An arginine on a loop of the target, a bacterial DUF433 domain-containing protein, marks this site, offering a binder both a charged side chain and an accessible backbone. The design facing it is an 89-residue minibinder. All structures and binding effects here are computed, and none is measured.

Target sequence: MNTKGRKPDPPGDWRDRISVDPNVCHGKPCIKGTRIMVSIILDYLSASEPVEEIVRQYPSLTREDIQAAMQYAAWLAHEEEEHPLHSETTV

Starting binder: MSKKELIKLIRKETKNAVKELRKKGGKGKISARILKSQAEQAIDIAEDADKDDPDVKDFINMARNQIKKGDKETAKIFKLYIEIAKQNA

Backbone model:
């Protein structure tokens, strides 16, 4: 009955795997249940590291977690063009 | 070395390593952005995590793998990451 902490209101697979919680990573997006920031995953990917290398460095991550990080970045890219989150809550 | 002193040293060594990585044209074995984010993770672990937290194990594993790559400019900082993660354990 109590599924409240599993998925946020908006639909999306990445929301099920990414935690944005003041008590975890000081509100920075992290893989749920870890302190591994989404930014670290994205920086590995942007450096052309294969997913296998990321999992070797962080064995607790799944391929689904890494996909969720990419989906989060895609969502951010769309949101920055649609509404300026940074003008309100960028701290 | 105390936890506070380790955090200060990690911040200092991160600044130095970021400068050296940027001099290499950004195509090094680890990007400056990754290293900065890992320093933040190290500090967060030092302040809040305990040794049974799975991200502490992942962080130590990452640091060991980076030391194995033999990058002289960053080896010192990865050793500091292991040291501070063990103090939290």
């Amino acid at each position: 009955m109590n599924t409240k902490g599993r998925k946020p209101d908006p639909p999306g697979d990445w929301r099920d795997r990414i935690s944005v919680d003041p008590n975890v990573c000081h509100g920075k997006p992290c893989i749920k249940g870890t302190r591994i920031m989404v930014s670290i995953i994205l920086d590995y990917l942007s450096a052309s590291e294969p997913v296998e290398e990321i999992v070797r460095q962080y064995p607790s991550l799944t391929r689904e977690d890494i996909q969720a990080a990419m989906q989060y970045a895609a969502w951010l890219a769309h949101e920055e063009e649609e509404h300026p989150l940074h003008s309100e809550t960028t701290v | 070395m105390s936890k506070k002193e380790l955090i200060k040293l990690i911040r200092k060594e991160t600044k130095n390593a970021v400068k050296e990585l940027r001099k290499k044209g950004g195509k090094g074995k680890i990007s400056a952005r990754i290293l900065k984010s890992q320093a933040e993770q190290a500090i967060d672990i030092a302040e809040d995590a305990d040794k049974d937290d799975p991200d502490v194990k992942d962080f130590i594993n990452m640091a060991r793998n980076q030391i194995k790559k033999g990058d002289k400019e960053t080896a010192k900082i990865f050793k500091l990451y292991i040291e501070i993660a063990k103090q939290n354990a």

That arginine, Arg35, initially meets binder Asp44, Asp53 and Asp55. The binder's second helix runs past target Ile40, Asp43 and Tyr44 toward His26, while its third lies along target Arg56 to Ser60. Every swap is in the binder, and each candidate is built on and compared with the running best, initially the starting design.

Swapping glutamine 41 to arginine, in the second helix, is expected to leave affinity intact. Glutamine hydrogen-bonds to the target's Arg35 backbone and rests against Ile40, whereas arginine only grazes the site. The contacts do not explain why that loss is tolerated.

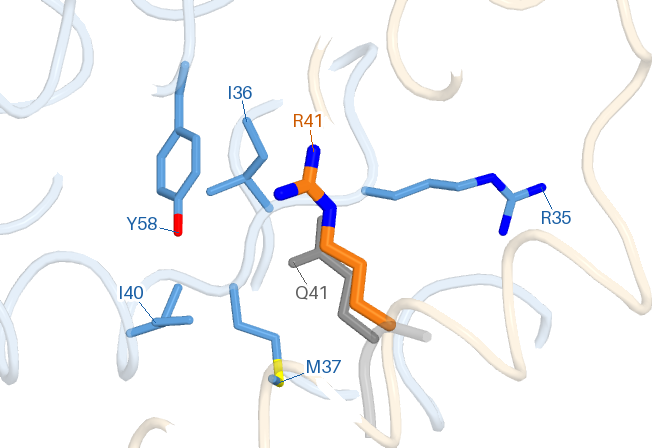
Glutamine 41 (gray) to arginine (orange), with target Arg35, Ile40 and Tyr58 in blue. Throughout, dashed lines are the polar contacts of just the one model drawn; the text follows the consensus of the predictions, so the two can differ.

The prediction for asparagine 61 to valine, in the third helix, is a neutral change. Hydrogen bonds to the backbone of target Arg56 and Gln57 disappear without replacement, suggesting they contribute little.

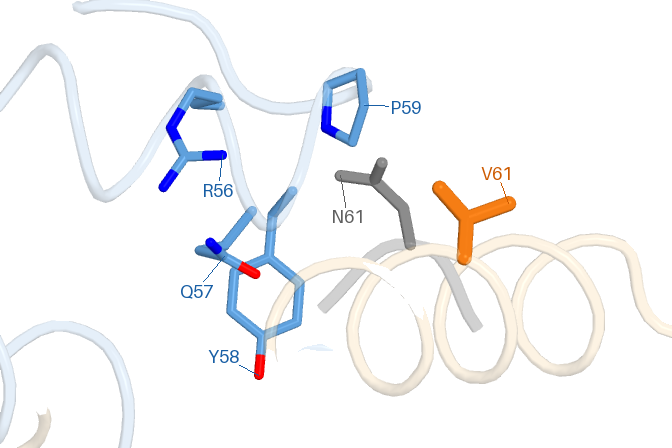
Asparagine 61 to valine, beside target Arg56 and Gln57.

For glutamine 41 to aspartate, the computed verdict is unfavorable. The model cannot place this candidate reliably, so its contacts are unknown. Since arginine is tolerated, aspartate's short reach or negative charge may be the difficulty beside the target's Arg35 backbone and nonpolar Ile40.

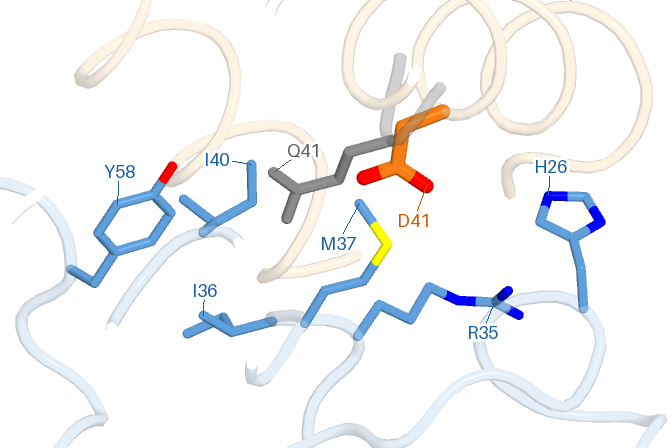
Glutamine 41 to aspartate, near target Arg35 and Ile40.

The serine 37 to asparagine swap, in the second helix, spares predicted affinity. Asparagine keeps serine's contact with target Ile40, reaches Met37 and hydrogen-bonds to Ser39. There appears to be room for a larger polar group, but no clear reward.

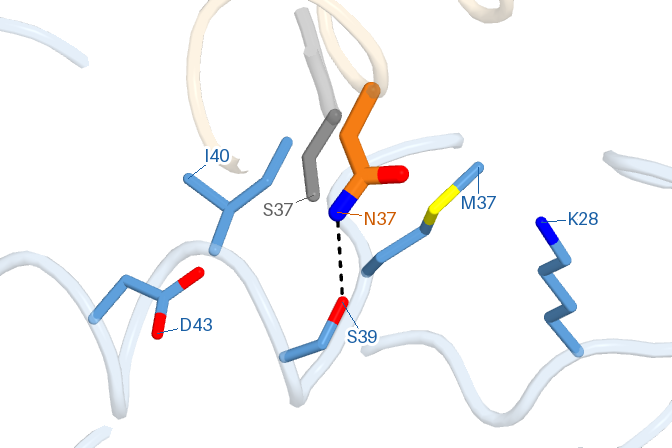
Serine 37 to asparagine, with target Met37, Ser39 and Ile40.

With aspartate 48 to tryptophan, alanine 49 to lysine and aspartate 58 to serine, we'd expect binding on par with the running best's. Tryptophan settles against target Arg35, while binder loop position 49 and Asp53 lose their hold on it. Serine gives up target Pro59 and Ser60. Gains and losses may cancel.

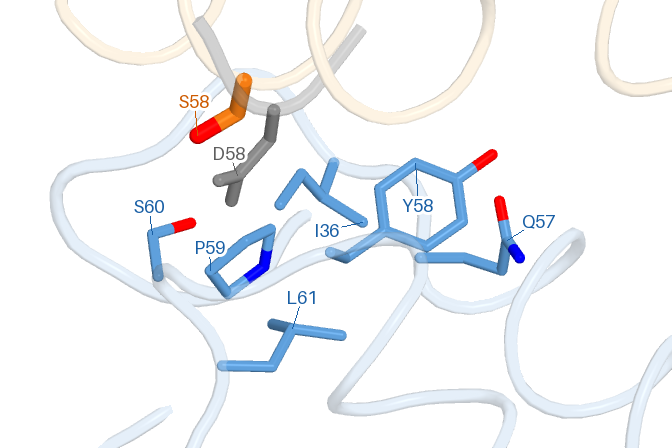
Aspartate 58 to serine, near target Gln57, Pro59 and Ser60.

Changing asparagine 61 to threonine is expected to preserve affinity. Like valine, threonine drops the backbone bonds to target Arg56 and Gln57, strengthening the inference that they are dispensable.

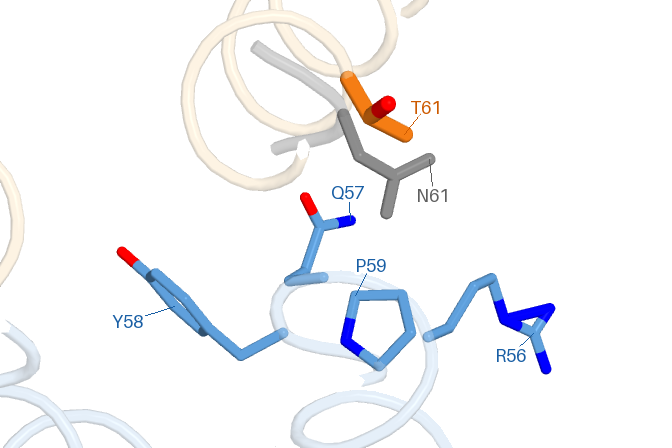
Asparagine 61 to threonine, beside target Arg56 and Gln57.

The prediction for serine 37 to isoleucine, glutamine 38 to methionine and methionine 62 to glutamine is a large setback. The original residues contact target Ile40, Tyr44, Gln57 and Tyr58. No dependable arrangement emerges for their replacements, and no single swap can be blamed.

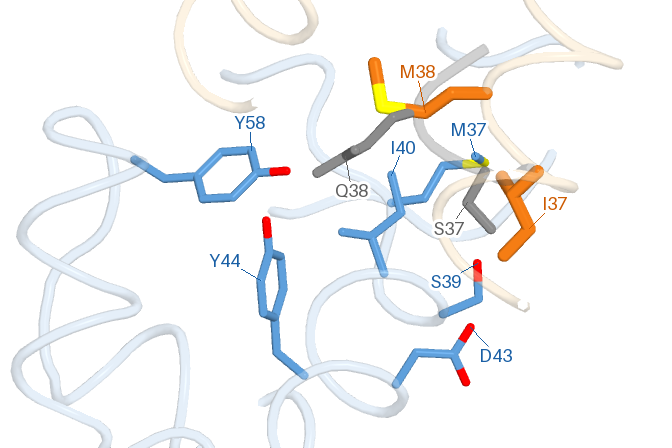
Serine 37 to isoleucine and glutamine 38 to methionine, with target Ile40, Tyr44 and Tyr58.

For isoleucine 34 to lysine, in the second helix, the modelled verdict is neutral. Lysine still lies against target Asp43 and Tyr44, its carbon chain presumably standing in for isoleucine. An added salt bridge to target Glu49 brings no evident benefit, and the starting design remains the running best.

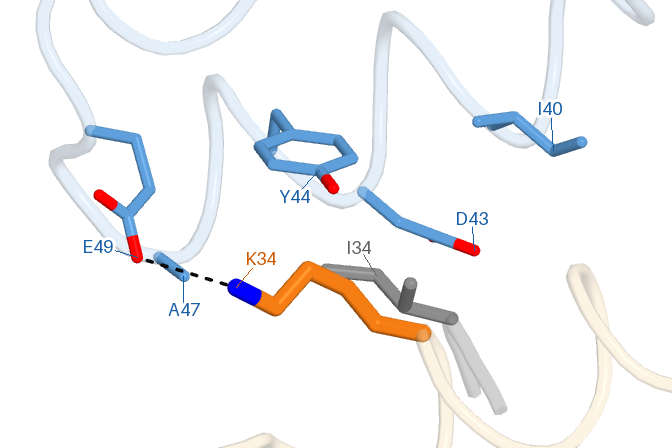
Isoleucine 34 to lysine, with target Asp43, Tyr44 and Glu49.

The aspartate 48 to glutamine swap, at the second helix's end, boosts predicted affinity. Aspartate only brushes target His26 and Arg35. Glutamine hydrogen-bonds to the backbone of target Pro22, Asn23 and His26, and to the histidine's side chain, although binder Asp58 loses a bond to target Ser60. A longer, neutral side chain that can donate hydrogen bonds probably suits this loop. Gln48 is carried forward.

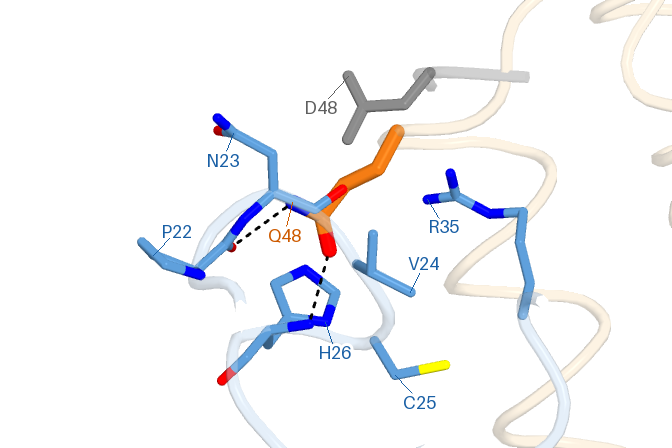
Aspartate 48 to glutamine, with target Pro22, Asn23 and His26.

With isoleucine 30 to proline, we'd expect binding level with the running best's. Neither residue engages the target steadily from this binder loop. Binder Gln38 loses its bond to target Tyr58 at no apparent cost, and the candidate is set aside.

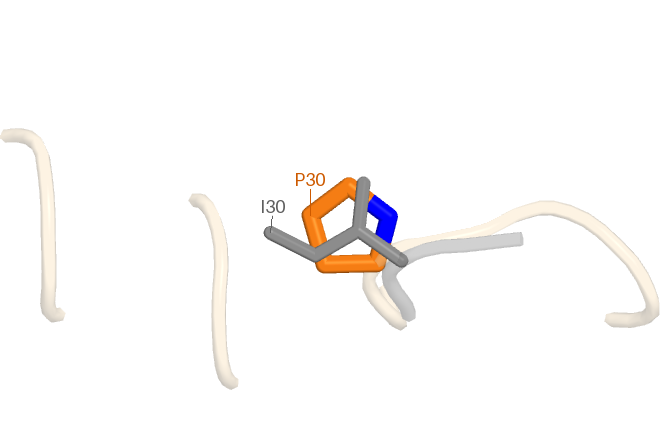
Isoleucine 30 to proline, with no target residue close enough to draw.

Combining aspartate 44 to glutamate, glutamate 47 to arginine and aspartate 58 to alanine is expected to lower affinity sharply. Position 44 gains a hydrogen bond to target His26 but loses its Arg35 salt bridge, position 47 loses its own bond to that histidine, and alanine leaves target Pro59. Reduced charge complementarity is plausible, though the swaps cannot be separated.

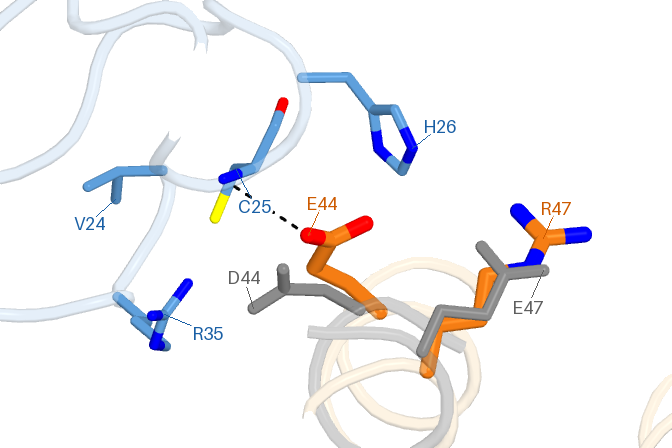
Aspartate 44 to glutamate and glutamate 47 to arginine, with target Cys25, His26 and Arg35.

The prediction for isoleucine 34 to tryptophan, aspartate 53 to glutamine and aspartate 55 to glutamate is a setback. Tryptophan keeps isoleucine's partners, but target Arg35 loses its salt bridge from position 53 and its backbone bond from position 55. A looser grip there may be responsible, as may tryptophan's bulk, since binder Ser37 and Gln38 also lose hydrogen bonds.

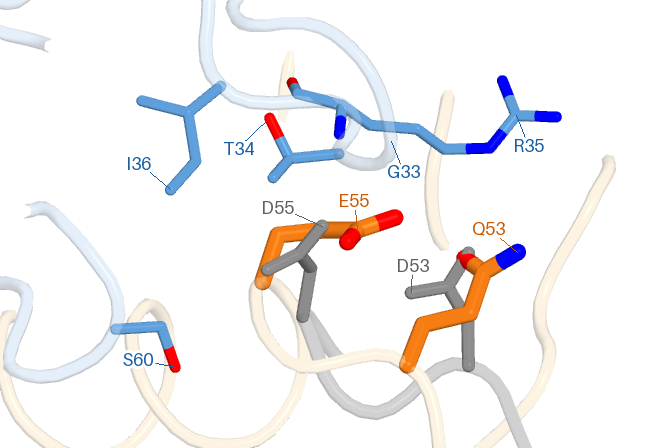
Aspartate 55 to glutamate and aspartate 53 to glutamine, with target Thr34, Arg35 and Ile36.

For glutamine 48 to phenylalanine, the computed verdict is unfavorable. The ring leans on target His26 but cannot reproduce glutamine's hydrogen bonds, suggesting that this loop rewards polar pairing over bulk.

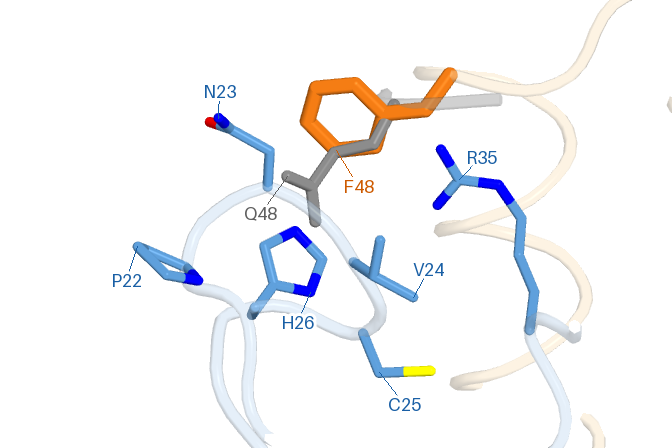
Glutamine 48 to phenylalanine, with target Pro22, Asn23 and His26.

Together, glutamate 47 to arginine, glutamine 48 to methionine and methionine 62 to valine compromise predicted affinity. Met48 touches target Asn23 and bonds through its backbone to Arg35, but positions 47 and 48 both stop hydrogen-bonding to target His26. That seems the likelier cost, as valine keeps contact with target Gln57 and adds Tyr58.

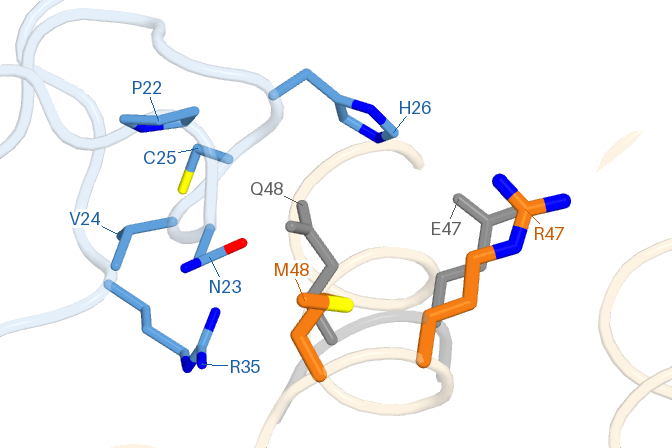
Glutamine 48 to methionine and glutamate 47 to arginine, with target Asn23, His26 and Arg35.

Swapping arginine 33 to tyrosine, early in the second helix, is expected to lower affinity. Arginine forms a salt bridge with target Asp43, which the uncharged tyrosine scarcely reaches. Contacts also shift elsewhere, but the lost charge pair is the simplest explanation.

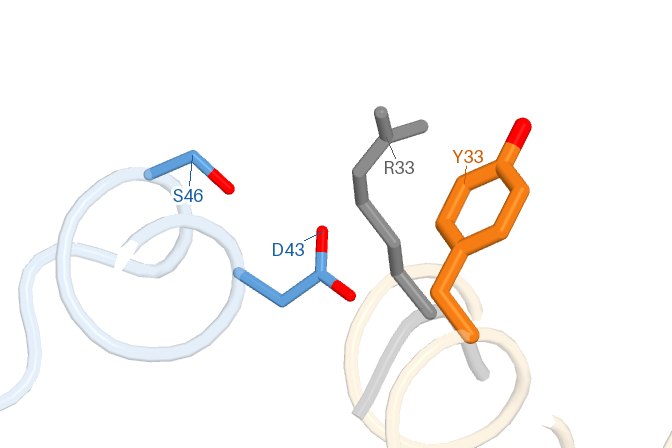
Arginine 33 to tyrosine, beside target Asp43 and Ser46.

The prediction for isoleucine 30 to proline, alanine 39 to glycine and aspartate 58 to glutamate is an improvement. Where aspartate rests only on target Pro59, the longer glutamate also meets Tyr58 and hydrogen-bonds to Ser60's backbone and side chain. Binder positions 30 and 39 make no lasting contact, so added reach is a plausible but unisolated cause. All three swaps are carried forward.

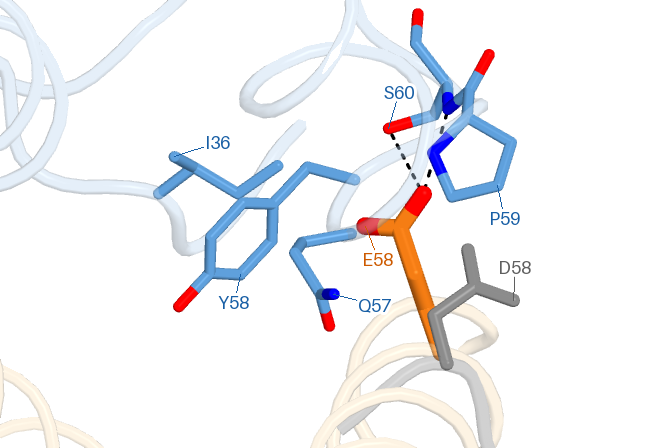
Aspartate 58 to glutamate, with target Tyr58, Pro59 and Ser60.

With lysine 19 to arginine, glutamine 38 to leucine and alanine 89 to glutamine, we'd expect binding stronger than the running best's. Leucine trades hydrogen bonds to target Tyr44 and Tyr58 for nonpolar contact with Ile40. Covering that greasy side chain may help, though the other swaps, both outside the interface, could contribute indirectly. All three are kept.

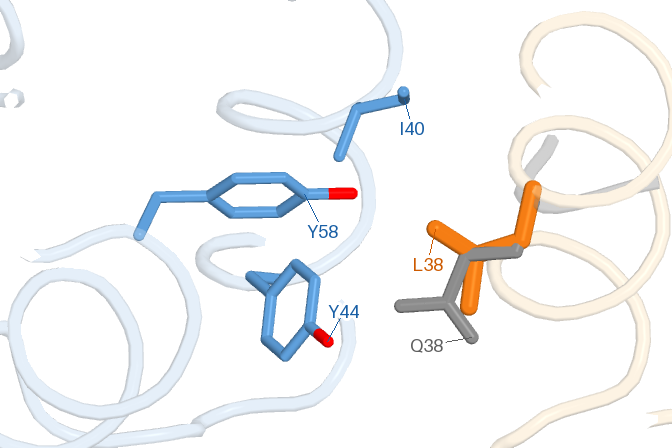
Glutamine 38 to leucine, with target Ile40, Tyr44 and Tyr58.

That candidate is the overall best, carrying Arg19, Pro30, Leu38, Gly39, Gln48, Glu58 and Gln89. It is predicted to bind far better than the start, with a confidently modelled interface.

Its sequence: MSKKELIKLIRKETKNAVRELRKKGGKGKPSARILKSLGEQAIDIAEQADKDDPDVKEFINMARNQIKKGDKETAKIFKLYIEIAKQNQ

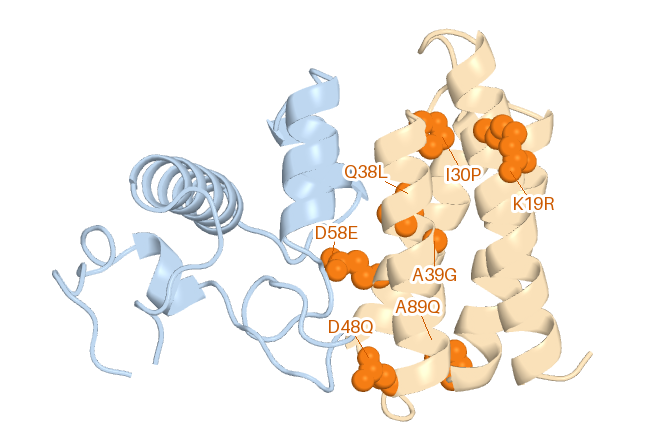
The final complex, with the target pale blue, the binder pale orange and the changed side chains as orange spheres.

The predictions favor a binder that pairs with the target's loop backbones and complements its charges. The clearest evidence, from single swaps, supports glutamine at position 48 for the target's Pro22 to His26 loop and arginine at 33 opposite target Asp43. Grouped swaps suggest keeping aspartates at 44, 53 and 55 around target Arg35, glutamate at 47 for target His26, glutamate at 58 for target Ser60, and leucine at 38 against target Ile40.

Binder position 61 appears permissive, while 34 accepts lysine, 37 asparagine and 41 arginine, all without gain. The predictions argue against aspartate at 41, phenylalanine replacing Gln48 and tyrosine at 33. Arginine at 47 and the combination of Ile37, Met38 and Gln62 also warrant caution, though their individual effects remain unresolved.